Student: How does an antibody grip a site that is part proline-rich loop and part helix, with charged and hydrophobic side chains side by side? The target is MICOS complex subunit MIC13, from jawed vertebrates.

Target sequence: MNSSFPPLQNVEVSVWVTVLAVIWLHTTCVDQREEWELLEKKAVSWIRAKAGSSLGEIVRAGNELLKSSVDPKVFGL

Starting antibody Fv: VH: QVQLKESGPGLVAPSQSLSITCTVSGFSLSDHNMNWVRQPPGKGLEWLGMIWKNGNTYYNSALKSRLSISKDNSKSQVFLKMNSLHTDDTARYYCARSSPFSFKYWGQGTTLTVSS VL: DIQMTQSPASLSASVGETVTITCRASGNIENFLAWYQQKQGKSPQLLVYYAKLLKDGVPSRFSGSGSGTQYSLKINSLQPEDFGSYYCQHVYQWPLTFGGGTKLEIK

A model of the two together, with the target as the first chain:
């Protein structure tokens, strides 16, 4: 649909949203880690496949947006 | 390594049509979105439009009625066509490849002069 | 359409000085903003993406800041190679418009 929110200039919006969700889990929900760890692993695998070499820039932007410093190694970087 | 190179006619008369080609190497056009940007002499940058990896196009609304962007993935070429040229269309024309939040790779640009 | 108002249009400064260039967007662009450097006769080169993040290899004397509709590029301790033109661009929604540019000249 032609929403007012454009995709990132080279990946789907769902990739951006998924990166933000993973960062949010690591900064906000750390006490519940065993409840989300398997879901997060699947999400990371998916965003690595979709974003490829762009993932580093997307993760850095996500950390900036959420004022966090989640280690890039969480994303296999 | 990623390379982009524009080529075009150099000099064109008013009311004619422009066709500029961006030839790319080091990546596939089926995987990347491509943009056209122009810069009149001594002036700033103007985004003209883009073509997505899937072929969808988006244009600057001020120029939309005169622009057409297309590509040939097998030849690694992106094409800009502009109809009904005016002297105000004199500019350097660039192609650029999208990154998530920017245009990271640019060609050298090619100059178009529209003159009688 | 979101318009980008860039200021100043031109600026003279000496090597070693610190300068700031600003861009104002006519609507919230949520840090979807890039900064480019363009030297005379050359194509633009990316400096900053997502308002604040430096492209790899860009010297740390460059920094981006801002949010919402107000953004800035700061160049600390100017070097001879920093003279040229600078452009902001939003990538929030189509069209992906540029600021009018800032020409940075040696004093």

Tutor: It has to satisfy polar groups while covering greasy ones. The structures and binding outcomes here are all predictions, with no measured affinities behind them. Numbering is sequential along each chain, and each candidate is compared with the template, the best design so far.

Student: The first candidate has heavy-chain P100M and light-chain F32L. Pro100, in CDR-H3, rests on the target's Ser54 and Ile58, and Phe32 on its Leu8. Is this a worse binder?

Tutor: Yes, it is predicted to bind worse. Met100 moves to target Pro6 and Trp16, and Leu32 to Pro6. Both give up their original partners, so either could be responsible.

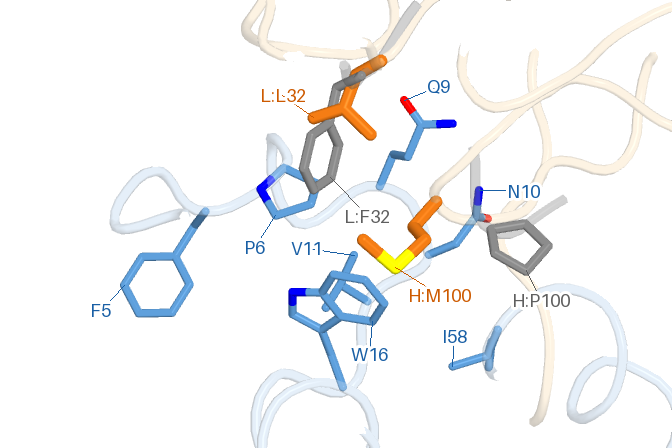
Heavy-chain P100M and light-chain F32L near target Pro6, Trp16 and Ile58, with old side chains gray, new ones orange and target residues blue. The close-ups each come from a single predicted structure, whose polar contacts are dashed; some don't hold up in repeat predictions, and the text doesn't count them.

Student: Take heavy-chain S98A with light-chain Y92R. Ser98 grazes target Asn10, and Tyr92 grazes Pro6. Does binding rise?

Tutor: Yes, it rises in the prediction, and this becomes the template. Ala98 settles against target Gln9, while Arg92 brushes Pro6 and Pro7. Alanine may fit more snugly without the hydroxyl, but the credit belongs to the pair.

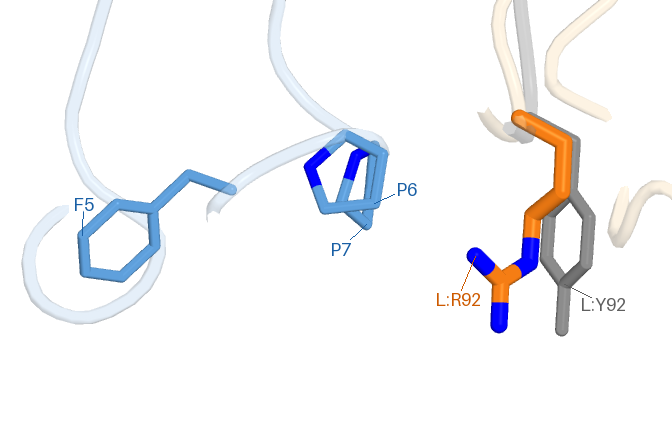
Light-chain Y92R beside target Phe5, Pro6 and Pro7.

Student: Now heavy-chain W52G with light-chain L96M. Trp52 has no steady contact, and Leu96 lies against target Gln9. Is affinity gained or lost?

Tutor: Neither; computed affinity is about the same, so the template stays. Gly52 makes no steady contact either, and Met96 reaches Gln9 and Asn10. The pose shifts, costing heavy-chain Asn33 its hydrogen bond to the Gln9 backbone, so gains and losses may cancel.

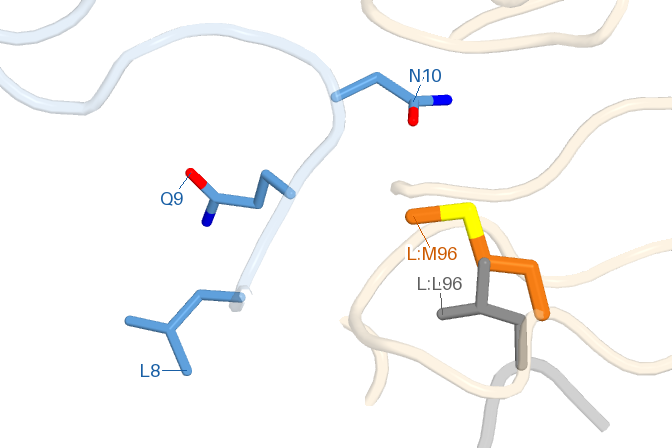
Light-chain L96M with target Leu8, Gln9 and Asn10.

Student: What is your estimate for heavy-chain P100L alone? The proline touches target Ser54 and Ile58 and shares a backbone hydrogen bond with Gln9.

Tutor: It weakens binding, by this estimate. Leu100 meets Glu57 and Ile58, its backbone bonds to Asn10 instead, and neighboring Phe101 loses Ile58. Proline's compact, rigid ring probably shapes CDR-H3 in a way leucine cannot.

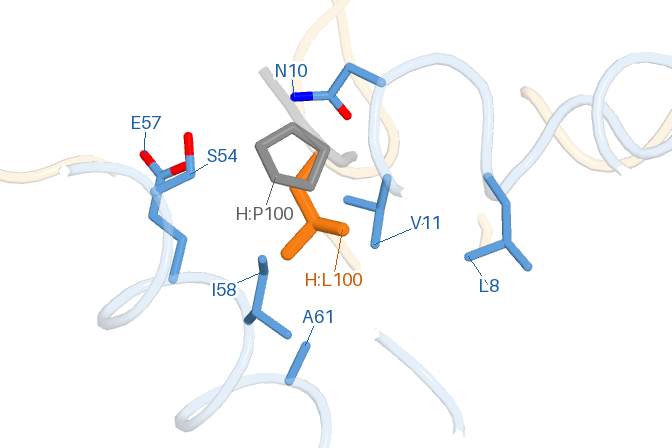
Heavy-chain P100L among target Asn10, Ser54, Glu57 and Ile58.

Student: Heavy-chain Phe101 contacts target Leu8, Trp16, Ile58 and Ala61. Does F101Y make a worse binder?

Tutor: Yes, the model has it binding worse. Tyr101 keeps the helical partners but loses Leu8. Its hydroxyl finds no hydrogen bond with the target, and may be costly in such hydrophobic surroundings.

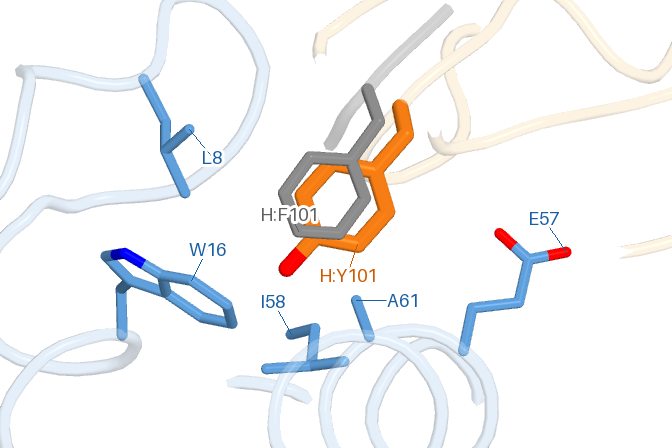
Heavy-chain F101Y among target Leu8, Trp16, Ile58 and Ala61.

Student: Heavy-chain Lys104 forms a salt bridge with target Glu57. Does binding rise after K104D?

Tutor: Yes, predicted binding rises, and the substitution is carried forward. Asp104 puts a negative charge near Glu57, which cannot explain the gain. But the pose shifts: in CDR-H1, the Asp31 backbone and His32 now hydrogen-bond to target Gln9, and Asn33 bonds to the Leu8 backbone. That network plausibly outweighs the lost bridge and heavy-chain Phe101's lost contacts with Leu8 and Trp16.

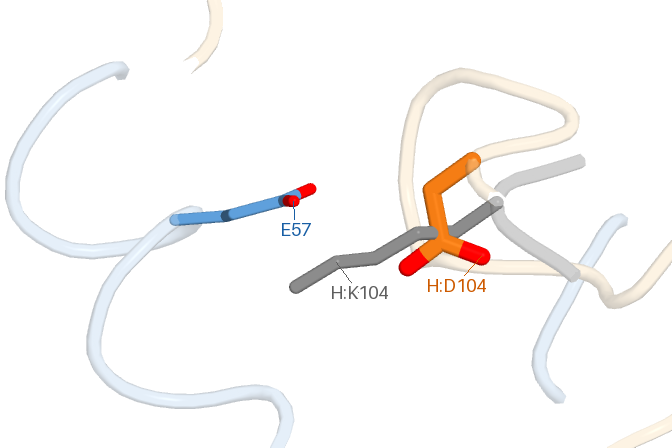
Heavy-chain K104D beside target Glu57.

Student: Light-chain Glu30 hydrogen-bonds to target Ser4. Does E30R gain or lose affinity?

Tutor: It loses predicted affinity. Arg30 finds no steady partner, the pose moves, and CDR-H1 trades bonds with target Leu8 and Gln9 for bonds with Asn10. The carboxylate, which accepts a hydrogen bond as arginine's side chain cannot, may help position the target's loop.

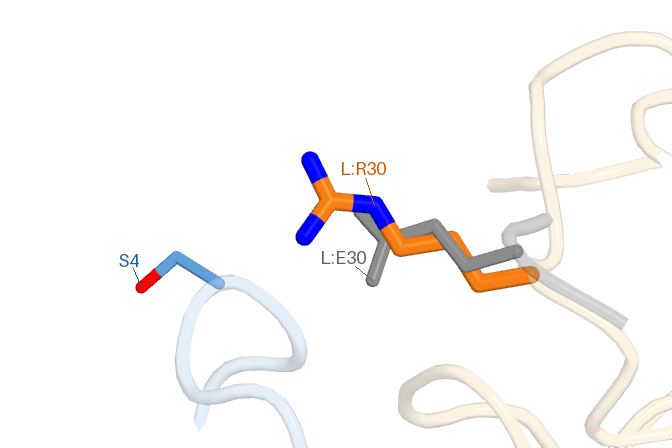
Light-chain E30R near target Ser4.

Student: How would you judge light-chain F32W with Y50W? Phe32 now covers target Ser4 and Pro6, and Tyr50 covers Ala61 and Glu64.

Tutor: Binding is expected to weaken. Trp50 adds target Trp16, Leu65 and a hydrogen bond to Glu64, but Trp32 only skims Trp16, and CDR-H1 loses bonds to Gln9. More contact with the helices apparently fails to repay a looser hold on the loop.

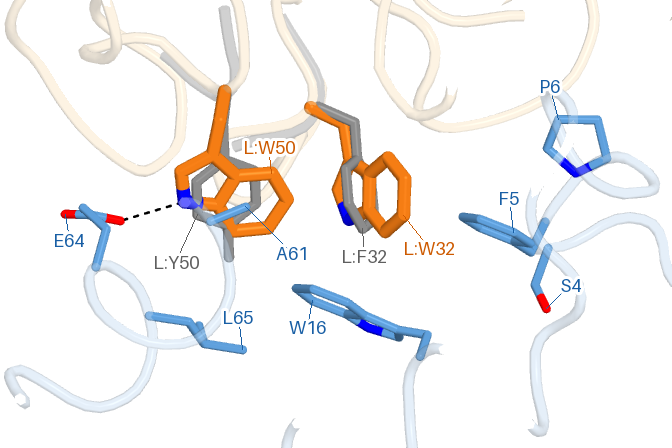
Light-chain F32W and Y50W with target Ser4, Pro6, Trp16, Ala61 and Glu64.

Student: Consider heavy-chain S99A with light-chain W94L. Ser99 hydrogen-bonds to target Glu57, and Trp94 leans on Pro7. Is the result a worse binder?

Tutor: Yes, it is computed to bind worse. Ala99 has no hydroxyl to offer Glu57, Leu94 moves to Pro6, and CDR-H1 slips from Gln9 to Asn10. Either the missing bond or the missing ring against proline could matter.

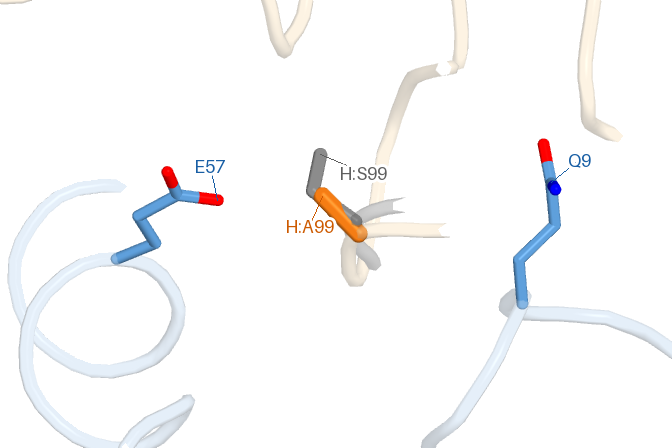
Heavy-chain S99A with target Gln9 and Glu57.

Student: In the current template, heavy-chain Pro100 touches target Phe5, Gln9, Ser54 and Ile58. Does binding rise with P100L here?

Tutor: No, predicted binding falls sharply, and no reliable pose emerges. Proline now spans the target's loop and helix, which may make it even harder to replace.

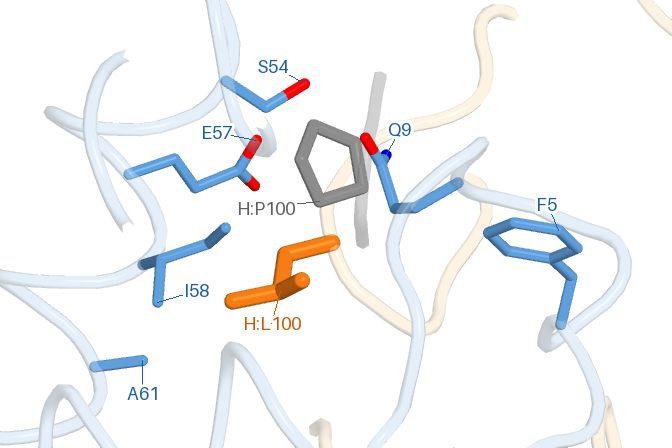
Heavy-chain P100L with target Phe5, Gln9, Ser54 and Ile58.

Student: What happens to affinity with light-chain Y50G and L96D? Tyr50 lies on target Ala61 and Glu64, and Leu96 on Leu8.

Tutor: The predicted loss is large, and the antibody cannot be placed with confidence. Glycine removes a ring from the helix and aspartate puts a charge where leucine met leucine; either could plausibly do the damage.

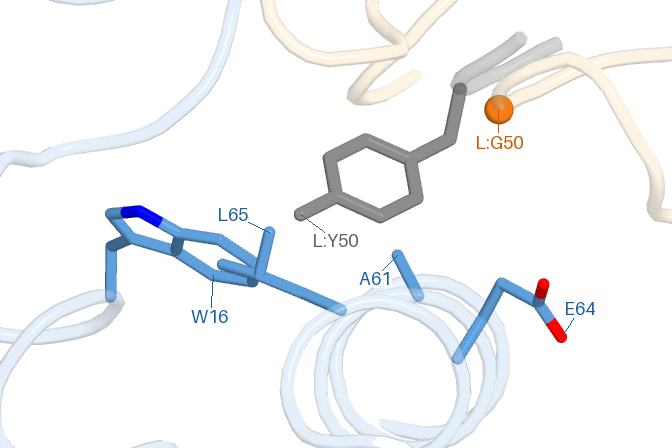
Light-chain Y50G with target Trp16, Ala61, Glu64 and Leu65.

Student: Light-chain V91M comes with R92Y, which restores the original tyrosine. Val91 contacts target Pro6 and Leu8, while Arg92 lightly touches Ser4 through Pro7. What is your estimate?

Tutor: Binding weakens, by this estimate. Met91 shifts to Gln9, Tyr92 rests on Pro6, and CDR-H1's bonds rearrange toward Asn10. Methionine may be too long for valine's niche, though the reversion could also contribute.

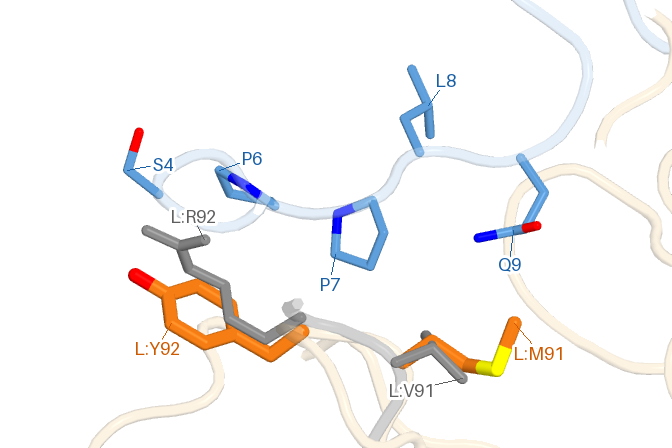
Light-chain V91M and R92Y along target Ser4, Pro6, Leu8 and Gln9.

Student: Next is heavy-chain F103H with light-chain L53F. Phe103 grazes target Leu8, and Leu53 sits on Arg60 and Ala61. Is this a worse binder?

Tutor: Yes, the prediction is worse. His103 brushes Gln9, Phe53 swaps Ala61 for Glu64, and CDR-H1 loses bonds to Leu8 and Gln9. A more polar ring near Leu8 or extra bulk on the helix could each disturb the fit.

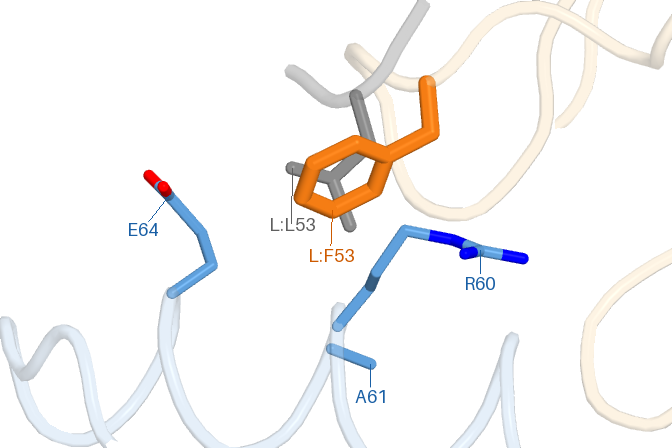
Light-chain L53F over target Arg60, Ala61 and Glu64.

Student: Suppose light-chain L53F comes with Y49R instead. Tyr49, a framework residue, lies against target Glu57 and hydrogen-bonds to Arg60. Does binding rise?

Tutor: No, it falls steeply in the model. Arg49 gains a salt bridge to Glu57 but sits near the like-charged Arg60, while Phe53 covers Arg60, Ala61 and Glu64. The pose shifts and CDR-H1 again loses bonds. Repulsion may deepen the loss, but neither substitution appears alone.

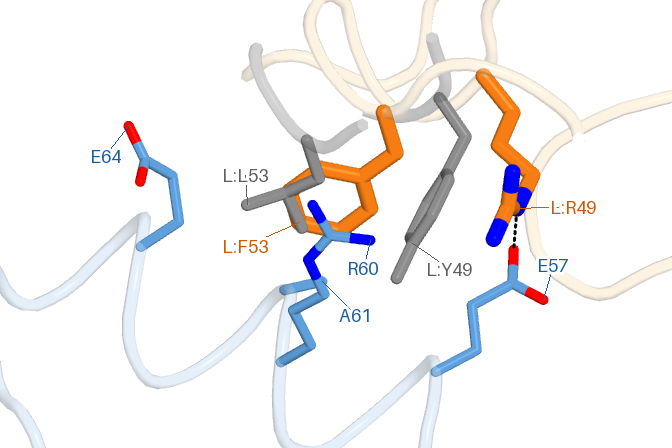
Light-chain Y49R and L53F with target Glu57, Arg60, Ala61 and Glu64.

Student: Now heavy-chain W52G joins light-chain Q93S. In this template Trp52 contacts target Asn10, and Gln93 skims Pro7. Is affinity gained or lost?

Tutor: It gains predicted affinity, and both substitutions enter the template. Gly52 has no steady contact and Ser93 still only skims Pro7, so the contacts don't explain it. Less bulk may give the target's loop room, but W52G was neutral in its earlier pairing and cannot take the credit alone.

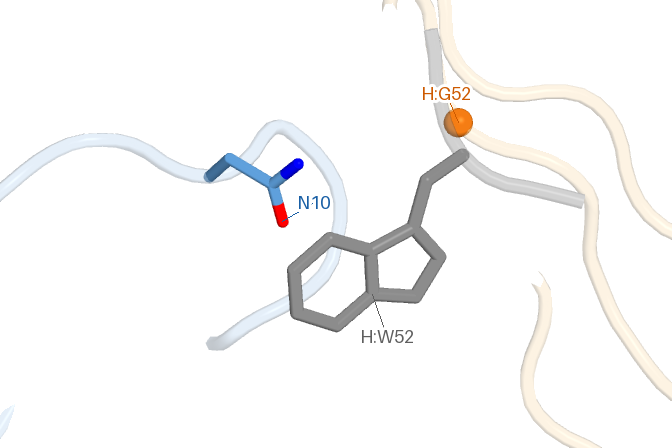
Heavy-chain W52G near target Asn10.

Student: Heavy-chain Ser99 still hydrogen-bonds to target Glu57. How do you expect S99A to fare by itself?

Tutor: It weakens the modelled binding. Ala99 only brushes Gln9, Asn10 and Glu57, while light-chain Val91 loses target Pro6 and light-chain Arg92 loses a hydrogen bond to Ser4. With the substitution isolated, the hydroxyl looks useful in its own right.

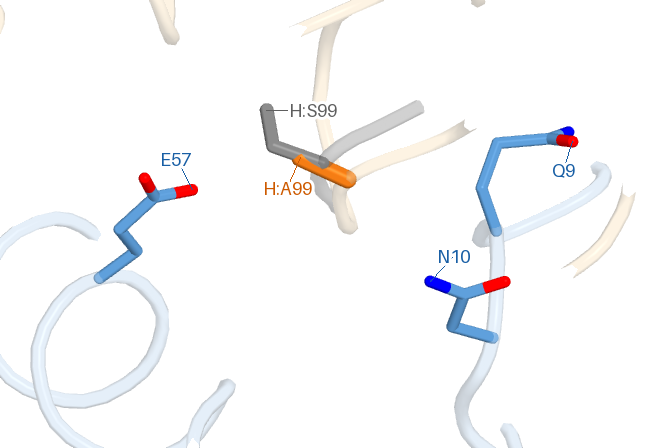
Heavy-chain S99A with target Gln9, Asn10 and Glu57.

Student: Heavy-chain Phe101 now nestles among target Phe5, Pro6, Glu57, Ile58 and Ala61. Does F101W make a worse binder?

Tutor: Yes, far worse by prediction. Trp101 keeps only Ala61 of those, turning to Val11, Trp16 and the Gln9 backbone, and CDR-H1 slides to Asn10. Together with the tyrosine result, this suggests a space suited to phenylalanine and nothing larger.

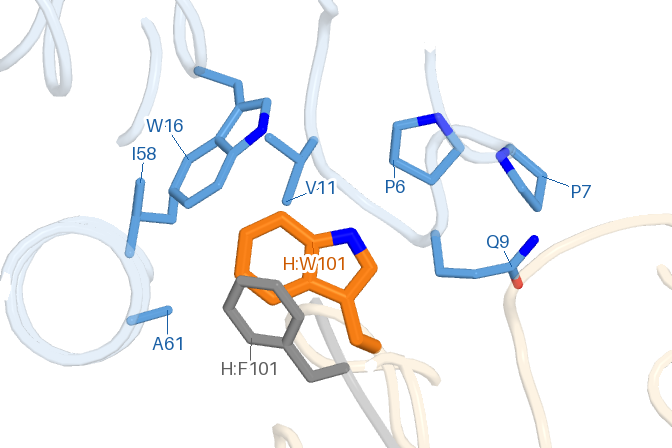
Heavy-chain F101W among target Pro6, Val11, Trp16, Ile58 and Ala61.

Student: Heavy-chain Ser102 makes only slight contact with target Leu8. Does binding rise after S102W?

Tutor: No, computed binding drops sharply, with no trustworthy pose. Light contact need not mean spare room: tryptophan probably crowds the target's loop or distorts CDR-H3.

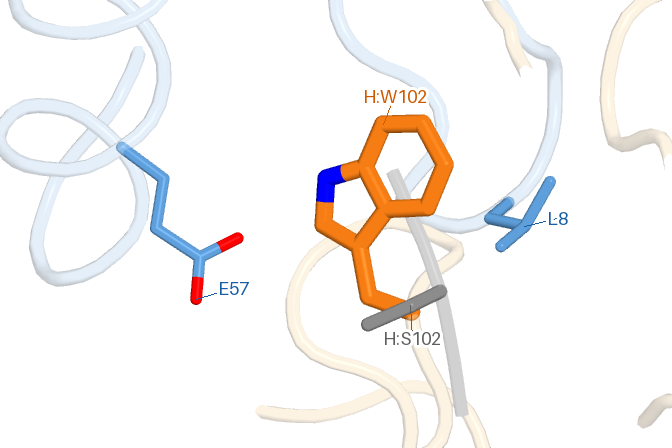
Heavy-chain S102W laid onto the template's pose, with target Leu8 and Glu57.

Student: Which design comes out best overall?

Tutor: The one carrying heavy-chain W52G, S98A and K104D with light-chain Y92R and Q93S. It is predicted to bind far better than the starting antibody, with a confidently modelled interface.

Its sequence: VH: QVQLKESGPGLVAPSQSLSITCTVSGFSLSDHNMNWVRQPPGKGLEWLGMIGKNGNTYYNSALKSRLSISKDNSKSQVFLKMNSLHTDDTARYYCARASPFSFDYWGQGTTLTVSS VL: DIQMTQSPASLSASVGETVTITCRASGNIENFLAWYQQKQGKSPQLLVYYAKLLKDGVPSRFSGSGSGTQYSLKINSLQPEDFGSYYCQHVRSWPLTFGGGTKLEIK

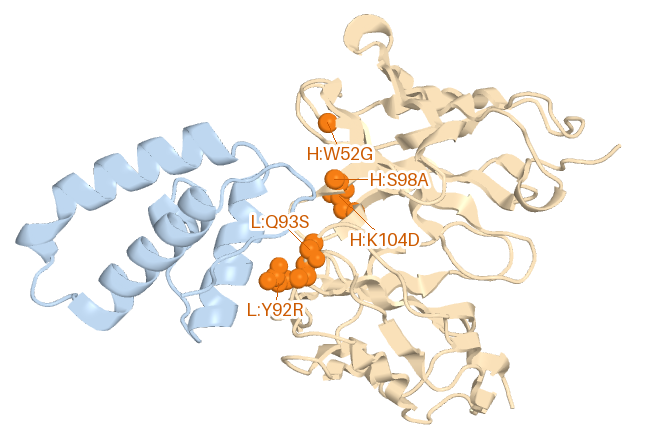
The final complex, with the target pale blue, the binder pale orange and side chains that differ from the start as orange spheres.

Student: So what does this target want from a binder?

Tutor: The predictions favor holding its N-terminal loop and its helix together. Heavy-chain Pro100 and Phe101 bridge the two, one a rigid ring and the other a plain aromatic, between target Phe5 and Ile58.

On the loop, they favor hydrogen bonds from heavy-chain Asp31, His32 and Asn33 to target Leu8 and Gln9, and light-chain Glu30 as an acceptor for Ser4. Hydrophobic light-chain Phe32, Val91, Trp94 and Leu96 cover target Phe5 through Leu8, though their evidence comes from paired substitutions.

On the helix, they favor a hydroxyl at heavy-chain 99 for target Glu57, with light-chain Tyr49, Tyr50 and Leu53 lying along Glu57 to Leu65. Aspartate is preferred to lysine at heavy-chain 104, apparently through the pose it allows.

They disfavor extra bulk at heavy-chain 100 to 102 and changes that pull CDR-H1 toward target Asn10. A salt bridge to Glu57 is not worth pursuing at the expense of the grip on the loop.